# Reshaping a minibinder against a bacterial DUF4253 protein

The surface this binder covers, on a bacterial DUF4253 domain-containing protein, is chemically mixed. A helical stretch displays hydrophobic side chains among acidic ones, and beside it lies a tryptophan on a strand, flanked by acidic loop residues.

The target sequence: MDKYQQVREVGTNGDNYDLSTEDLIEQFQYWDAQYSIELSDIEFDAVTVTFNNLPEDLTELAVEIYEFCPDIIDQHFGCMADAIAIAEEFNQPLSVEIQVLLKDIDLTDEDYGFELLKRSLEINKAVTLWWD

The starting binder: MTFKEKLDELEGATEEDKRIALRIAKVFERLGIKRGKKRAARFYLDEFLPDSPSKEEIIEIFAQ

Here is the predicted structure of the unmutated complex.
């Protein structure tokens, strides 16, 4: 069975980001050839990608992920300063998972979101991409 | 209906739930978030309202 069959059957909401279902499969095939991937939680607006063979330097992969799914940084990893501000305002400590990601991160670096994405990849070997 | 009016219709949302949701909404407005709002909202609400029975309903309001 073709590992991308479920992606074809479910389709994608990627049109909002100028991505067709075939564009998604092409990107996944490229990553599979490079990193040996597994796909899970395949939905119309999201897919989780697990990377079995991550490279030692994650910079290129992180850029590829950002170009493919900008919201992962623009609305998540790049927004941790806002999450910290909310945690302080409401006296609610951030979760242990987030605290681990943030350890020694320089939030004044405008690229801190890429550093966080790379750490998350190192820890989880996976990333969830979305186009909702 | 406004975002706040939609929140006020939720039967299970506490006043603190609503204050946190409104604060997150200000972040979305500042960042100009127009798409991907359901997943972005889930990140914040999983972090700050993990046990709220209204969490899924609040996420849907953000997605509108």
């Amino acid at each position: 069975m073709d590992k991308y069959q479920q992606v074809r059957e479910v389709g994608t909401n990627g049109d909002n980001y100028d991505l067709s279902t075939e564009d998604l499969i092409e990107q996944f095939q490229y990553w599979d050839a490079q990193y040996s991937i597994e796909l899970s939680d395949i939905e119309f607006d999201a897919v989780t990608v697990t990377f079995n063979n991550l490279p030692e330097d994650l910079t290129e992969l992180a850029v590829e992920i950002y170009e493919f799914c900008p919201d992962i940084i623009d609305q998540h990893f790049g927004c941790m300063a806002d999450a910290i501000a909310i945690a302080e305002e409401f006296n609610q400590p951030l979760s242990v998972e987030i605290q681990v990601l943030l350890k020694d991160i320089d939030l004044t670096d405008e690229d801190y979101g890429f550093e966080l994405l790379k750490r998350s990849l190192e820890i989880n070997k996976a990333v969830t991409l979305w186009w909702d | 209906m406004t975002f706040k009016e939609k929140l006020d219709e939720l039967e299970g949302a506490t006043e603190e739930d609503k204050r946190i949701a409104l604060r997150i909404a200000k972040v979305f407005e500042r960042l100009g978030i127009k798409r991907g709002k359901k997943r972005a909202a889930r990140f914040y609400l999983d972090e700050f309202l993990p046990d709220s029975p209204s969490k899924e309903e609040i996420i849907e309001i953000f997605a509108q």

This 64-residue minibinder meets the target with its second and third helices and the loop between them. All structures and outcomes here are computed, and none has been confirmed by experiment. Each round applies one or more swaps to the working design, meaning the best binder so far, and is judged against it.

## What does A25K + L31R do?

The pair is predicted to be tolerated, with no real gain, so the working design stays as it is. Both swaps sit in helix 2, where position 25 makes no lasting contact as alanine or lysine. L31 only grazes the target's C79 and D82, whereas arginine rests against C79, forms a salt bridge with D82 and hydrogen bonds to the D74 backbone. Elsewhere, binder F48 gains contact with target Q92, while binder Y44 loses its hydrogen bond to the C79 backbone.

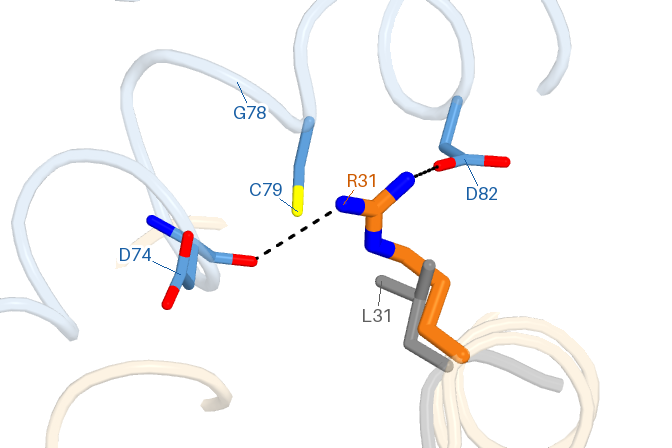
L31R near target D74, C79 and D82, with the old side chain gray, the new one orange and target residues blue. In every panel, a dashed line is a polar contact in that particular model; a bond that most other predictions lack is treated as absent in the text.

## How does I24R + R39K fare?

These swaps are predicted to be severely damaging and are dropped. I24, in helix 2, only brushes target I86. R39, in helix 3, forms salt bridges with target E43 and D45 and lies against W130 and D132. The variant cannot be placed reliably on the target. A shorter side chain at 39 or a new charge beside I86 could be responsible.

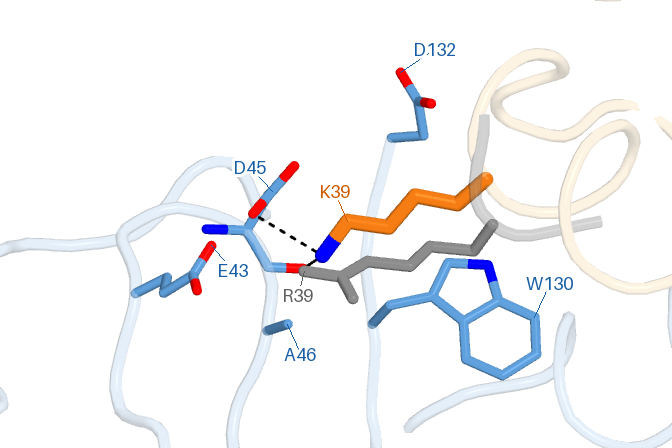
R39K with target E43, D45, W130 and D132.

## What happens with R23N?

R23N is predicted to be harmful, so arginine stays. From helix 2, it lies along the target's I86, E89 and F90 and pairs its charge with E89. Asparagine is short and neutral and probably can do neither job, although the variant's position is too uncertain to show this.

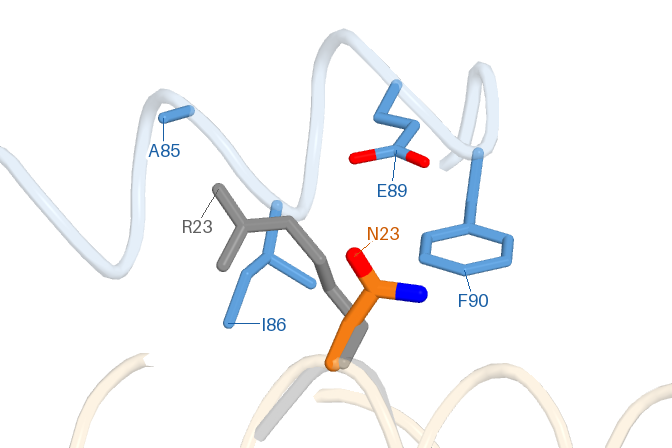
R23N beside target I86, E89 and F90.

## What comes of E16R + L31R + R35K?

This trio is predicted to bind more tightly and becomes the working design. In helix 2, E16 hardly reaches target Q92, but arginine hydrogen bonds to it. R31 again engages target D74, C79 and D82, and binder F48 again picks up Q92. In the loop, K35 keeps arginine's contacts with target N16, Y17 and Q75.

Since L31R brought no gain alongside A25K, E16R is a plausible contributor, and it suits an acidic target. No round isolates it, however.

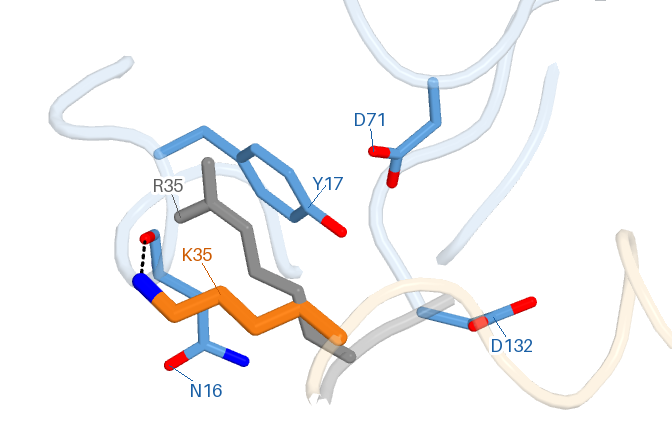
R35K with target N16, Y17, D71 and D132.

## Where does R39F + Y44R lead?

The prediction is much weaker binding, and both helix 3 swaps are discarded. Phenylalanine cannot reproduce R39's salt bridge to target E43, while arginine puts a charge where Y44 covers the target's hydrophobic A83 and I86. With no trustworthy structure for the variant and two changes at once, neither can be singled out.

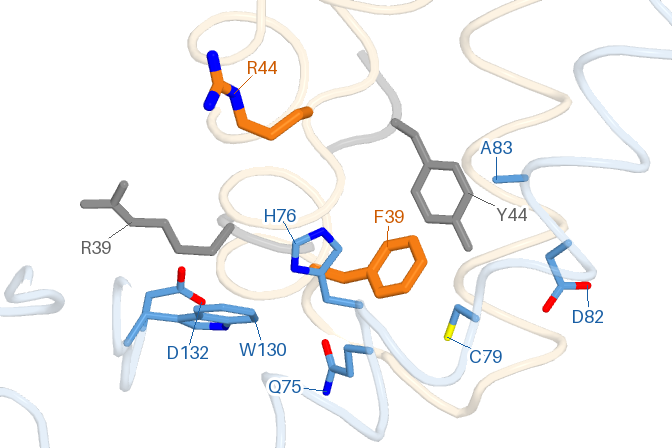
R39F + Y44R laid onto the earlier design's pose, near target C79, A83, W130 and D132.

## What is the effect of K35V + A40L?

Together they are predicted to be advantageous, and both are carried forward. Valine gives up K35's contacts with target N16, Y17 and Q75, and the neighboring binder G36 loses its hydrogen bonds to target Y17 and D132. In helix 3, leucine touches Q75 less than A40 did. The only gain is binder R39 settling against target A46, so the contacts do not readily explain the improvement.

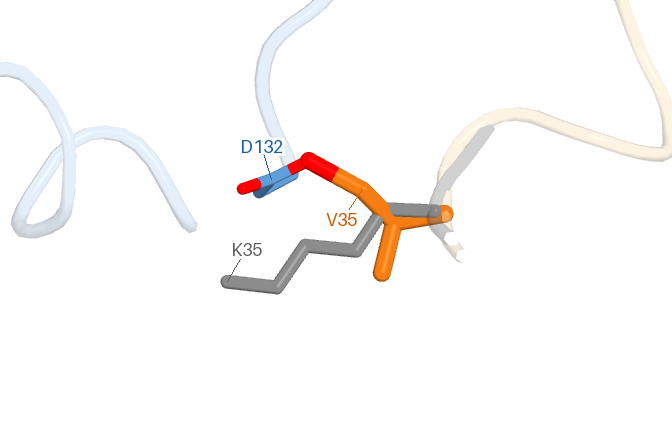
K35V near target D132, with the old binder laid onto the new pose.

## How does E47R play out?

This single swap is predicted to be very harmful and is rejected. E47, in helix 3, nestles against target L94 and S95 and hydrogen bonds to both the backbone and side chain of S95. A carboxylate accepts hydrogen bonds, whereas arginine's longer side chain donates them. That mismatch may be why no dependable binding arrangement emerges.

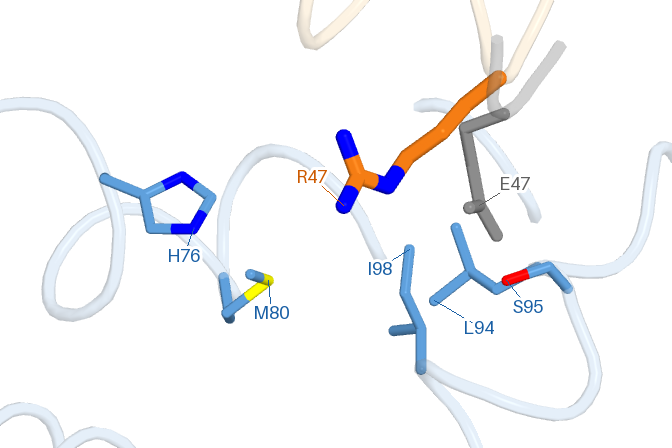
E47R with target L94, S95 and I98.

## What about R16T + E47A?

Far weaker binding is predicted, with no clear placement on the target, and the working design stands. Threonine is probably too short for R16's hydrogen bonds to target Q92 and the F90 backbone. Alanine has no polar group to replace E47's hold on target S95. Simply losing the glutamate may therefore be costly, though R16T could share the blame.

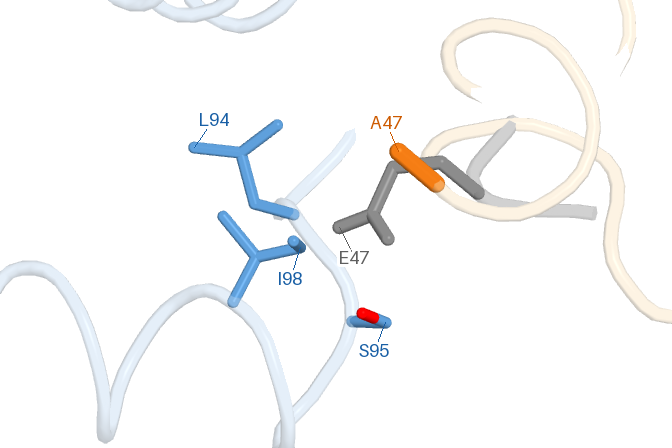
E47A beside target L94, S95 and I98.

## What does R31S + E47Y change?

The combination is predicted to be highly damaging and is set aside. Serine cannot form R31's salt bridge with target D82, and tyrosine brings a bulky ring to the spot where E47 bonds with target S95. Either could matter, but the modelled complex is too doubtful to reveal what the new side chains do.

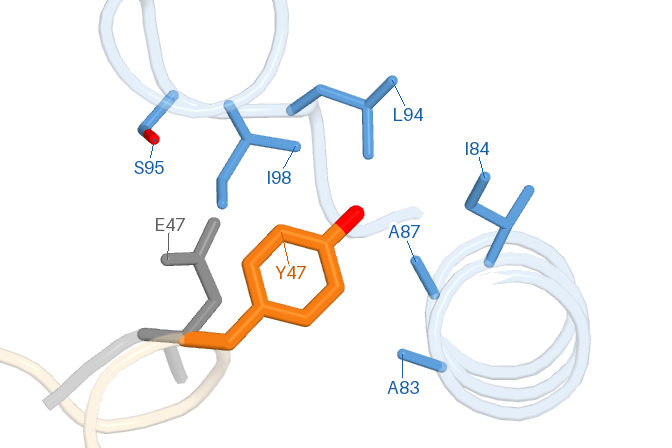
E47Y among target A87, L94, S95 and I98.

## How does R39K + L40A compare?

This variant is predicted to bind more weakly and is not kept. Lysine retains target D45 and W130 and adds a salt bridge with D132, but loses E43 and A46. Alanine at 40 rests on target Q75 again, and the binder's loop regains contacts with Y17, Q75 and D132. Recovered contacts evidently need not help. The cost may come from lysine's smaller tip, from removing leucine, or from both.

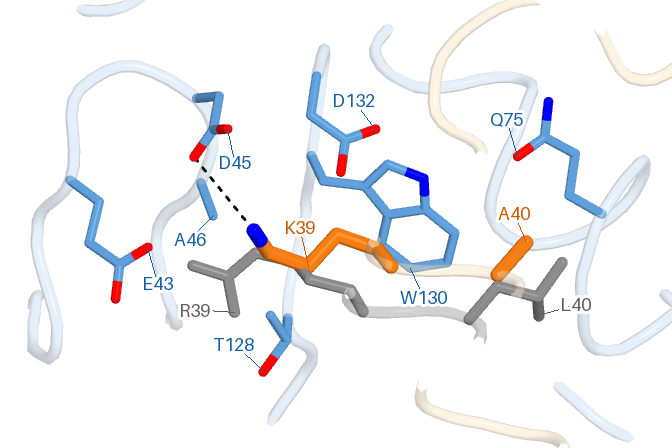
R39K + L40A with target E43, D45, Q75, W130 and D132.

## What follows from Y44K + F48L?

Both swaps are left behind, as the pair is predicted to be strongly harmful. The two helix 3 rings cover target A83 and I86, with F48 extending to A87 and L94. Lysine adds charge to this greasy patch and leucine offers less surface, which plausibly explains why the variant finds no convincing fit.

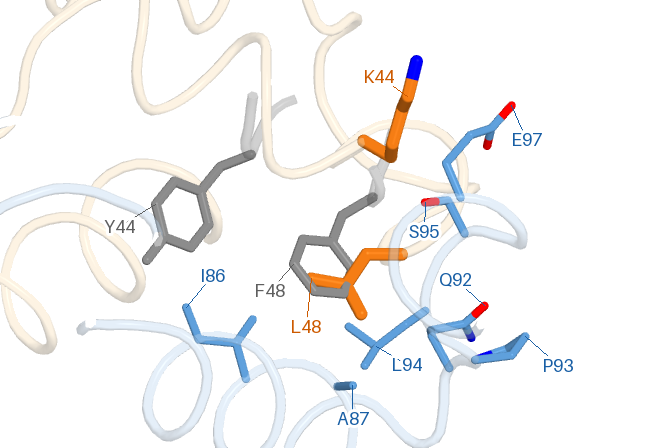
Y44K + F48L near target I86, A87, Q92 and L94.

## How does R31K + E47L + F48S turn out?

Heavy damage is predicted, so nothing is carried forward. Lysine preserves the charge that R31 presents to target D82. The other swaps invert the local chemistry, with an oily leucine replacing the partner of target S95 and a small polar serine replacing the ring on target A87 and L94. Those two seem the likelier culprits, though there is no reliable structure to check.

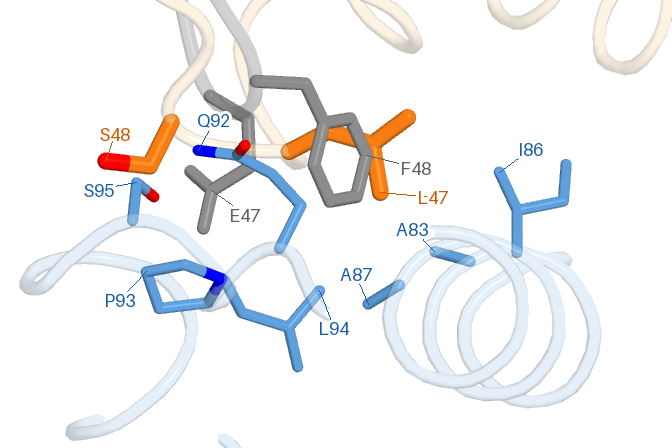
E47L + F48S with target I86, A87, L94 and S95.

## What does R16E + R19K + I20Q bring?

These helix 2 swaps are predicted to be harmful and are dropped. All three old residues engage target F90, R16 through a hydrogen bond to its backbone and the others by packing. Afterward, E16 and K19 have no stable partner, and Q20 merely skims target F90 and Q92. Binder I24 and V27 now meet F90, while binder R23 loses target I86 and E89, suggesting that the helix shifts to a poorer position.

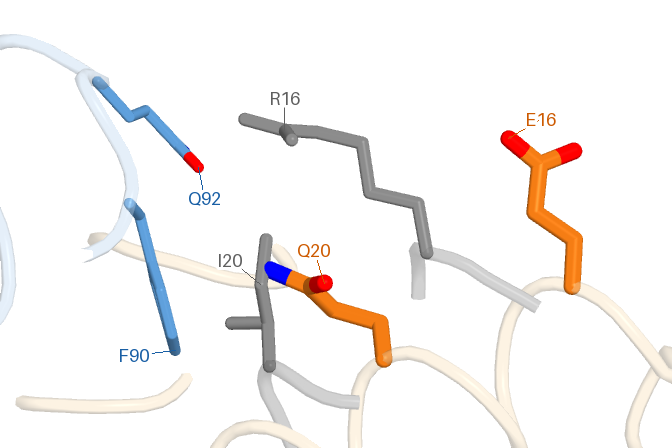
R16E + I20Q beside target F90 and Q92.

## What happens with R39Y?

R39Y is predicted to be helpful and joins the working design. Tyrosine replaces arginine's salt bridges to target E43 and D45 with hydrogen bonds, keeps A46 and W130, and adds packing against D45 and D132. Its backbone also bonds to D132, and binder K38 gains a salt bridge with D45.

Position 39 thus needs no positive charge despite its acidic neighbors. A broad, flat side chain with a polar tip seems to suit it. The phenylalanine tried earlier lacked that tip, but it also came with Y44R.

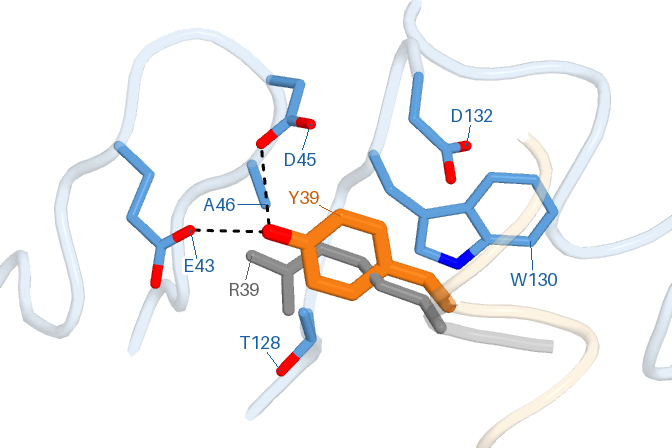
R39Y among target E43, D45, A46, W130 and D132.

## Where does R30I + G36Q + F43L lead?

The set is predicted to be harmless but no better, and is not adopted. Isoleucine removes a helix 2 salt bridge to target D82, and loop position 36 only grazes target D132 either way. In helix 3, leucine keeps target H76 and reaches W130, but gives up F43's contacts with M80, A83 and I98. Binder K38, Y44 and E47 also shed contacts, and it is unclear why these losses cost so little.

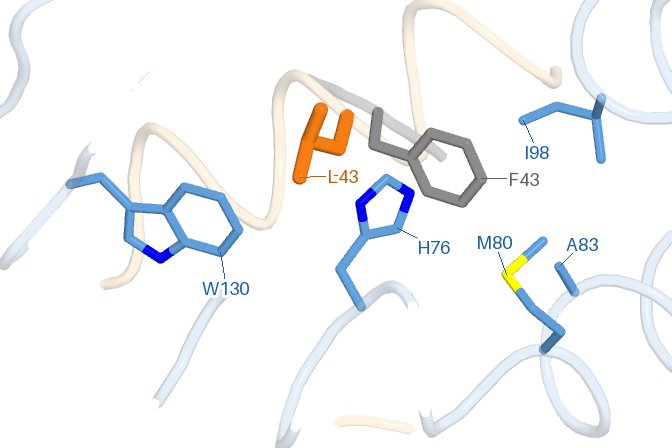
F43L with target H76, M80, A83, I98 and W130.

## What does V35K do?

Restoring lysine is predicted to be tolerated, leaving binding about the same, so valine stays. Neither residue holds a lasting contact with the target here. This hints that A40L mattered more in K35V + A40L, although the surrounding design has since changed.

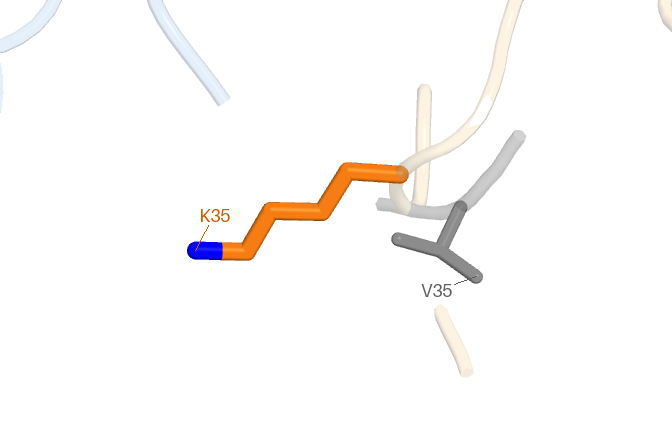
V35K, with no target residue close enough to be drawn.

## What does this target want from a binder?

The best design overall carries E16R + L31R + R35V + R39Y + A40L: MTFKEKLDELEGATERDKRIALRIAKVFERRGIKVGKKYLARFYLDEFLPDSPSKEEIIEIFAQ

It is predicted to bind far more tightly than the starting binder, and its interface is modelled with confidence.

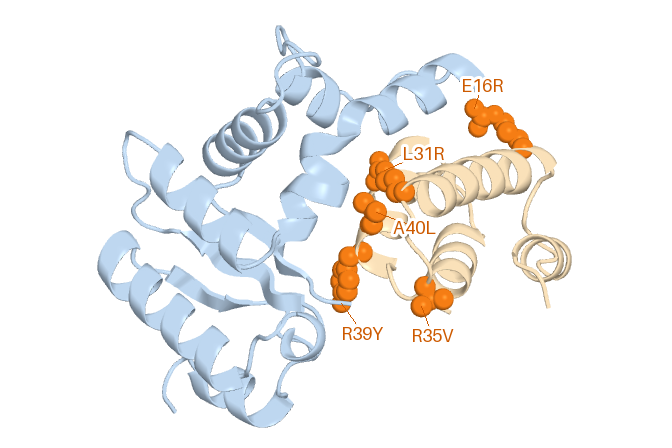
The final complex, with the target pale blue, the binder pale orange and side chains that differ from the start as orange spheres.

On helix 3, the predictions favor tyrosine at 39, bonding to target E43 and D45 while lying against W130. They favor glutamate at 47 to pair with target S95, and aromatic rings at 44 and 48 over the target's A83 and I86, though those rings were only changed alongside other residues. Leucine at 40 ends up against target Q75 and H76.

On helix 2, they favor arginine at 23 across target I86, E89 and F90, with binder R19 and I20 also covering F90. Arginines at 16 and 31, which arrived together, reach target Q92 and D82 respectively. Binder positions 25, 30, 35, 36 and 43 appear more forgiving.

The predictions argue against replacing E47, since every variant lacking it fares far worse. They also discourage shortening R23 or putting charged or small polar residues in place of the rings at 44 and 48. Although the target is acidic, positive charge appears useful only where the side chain also fits.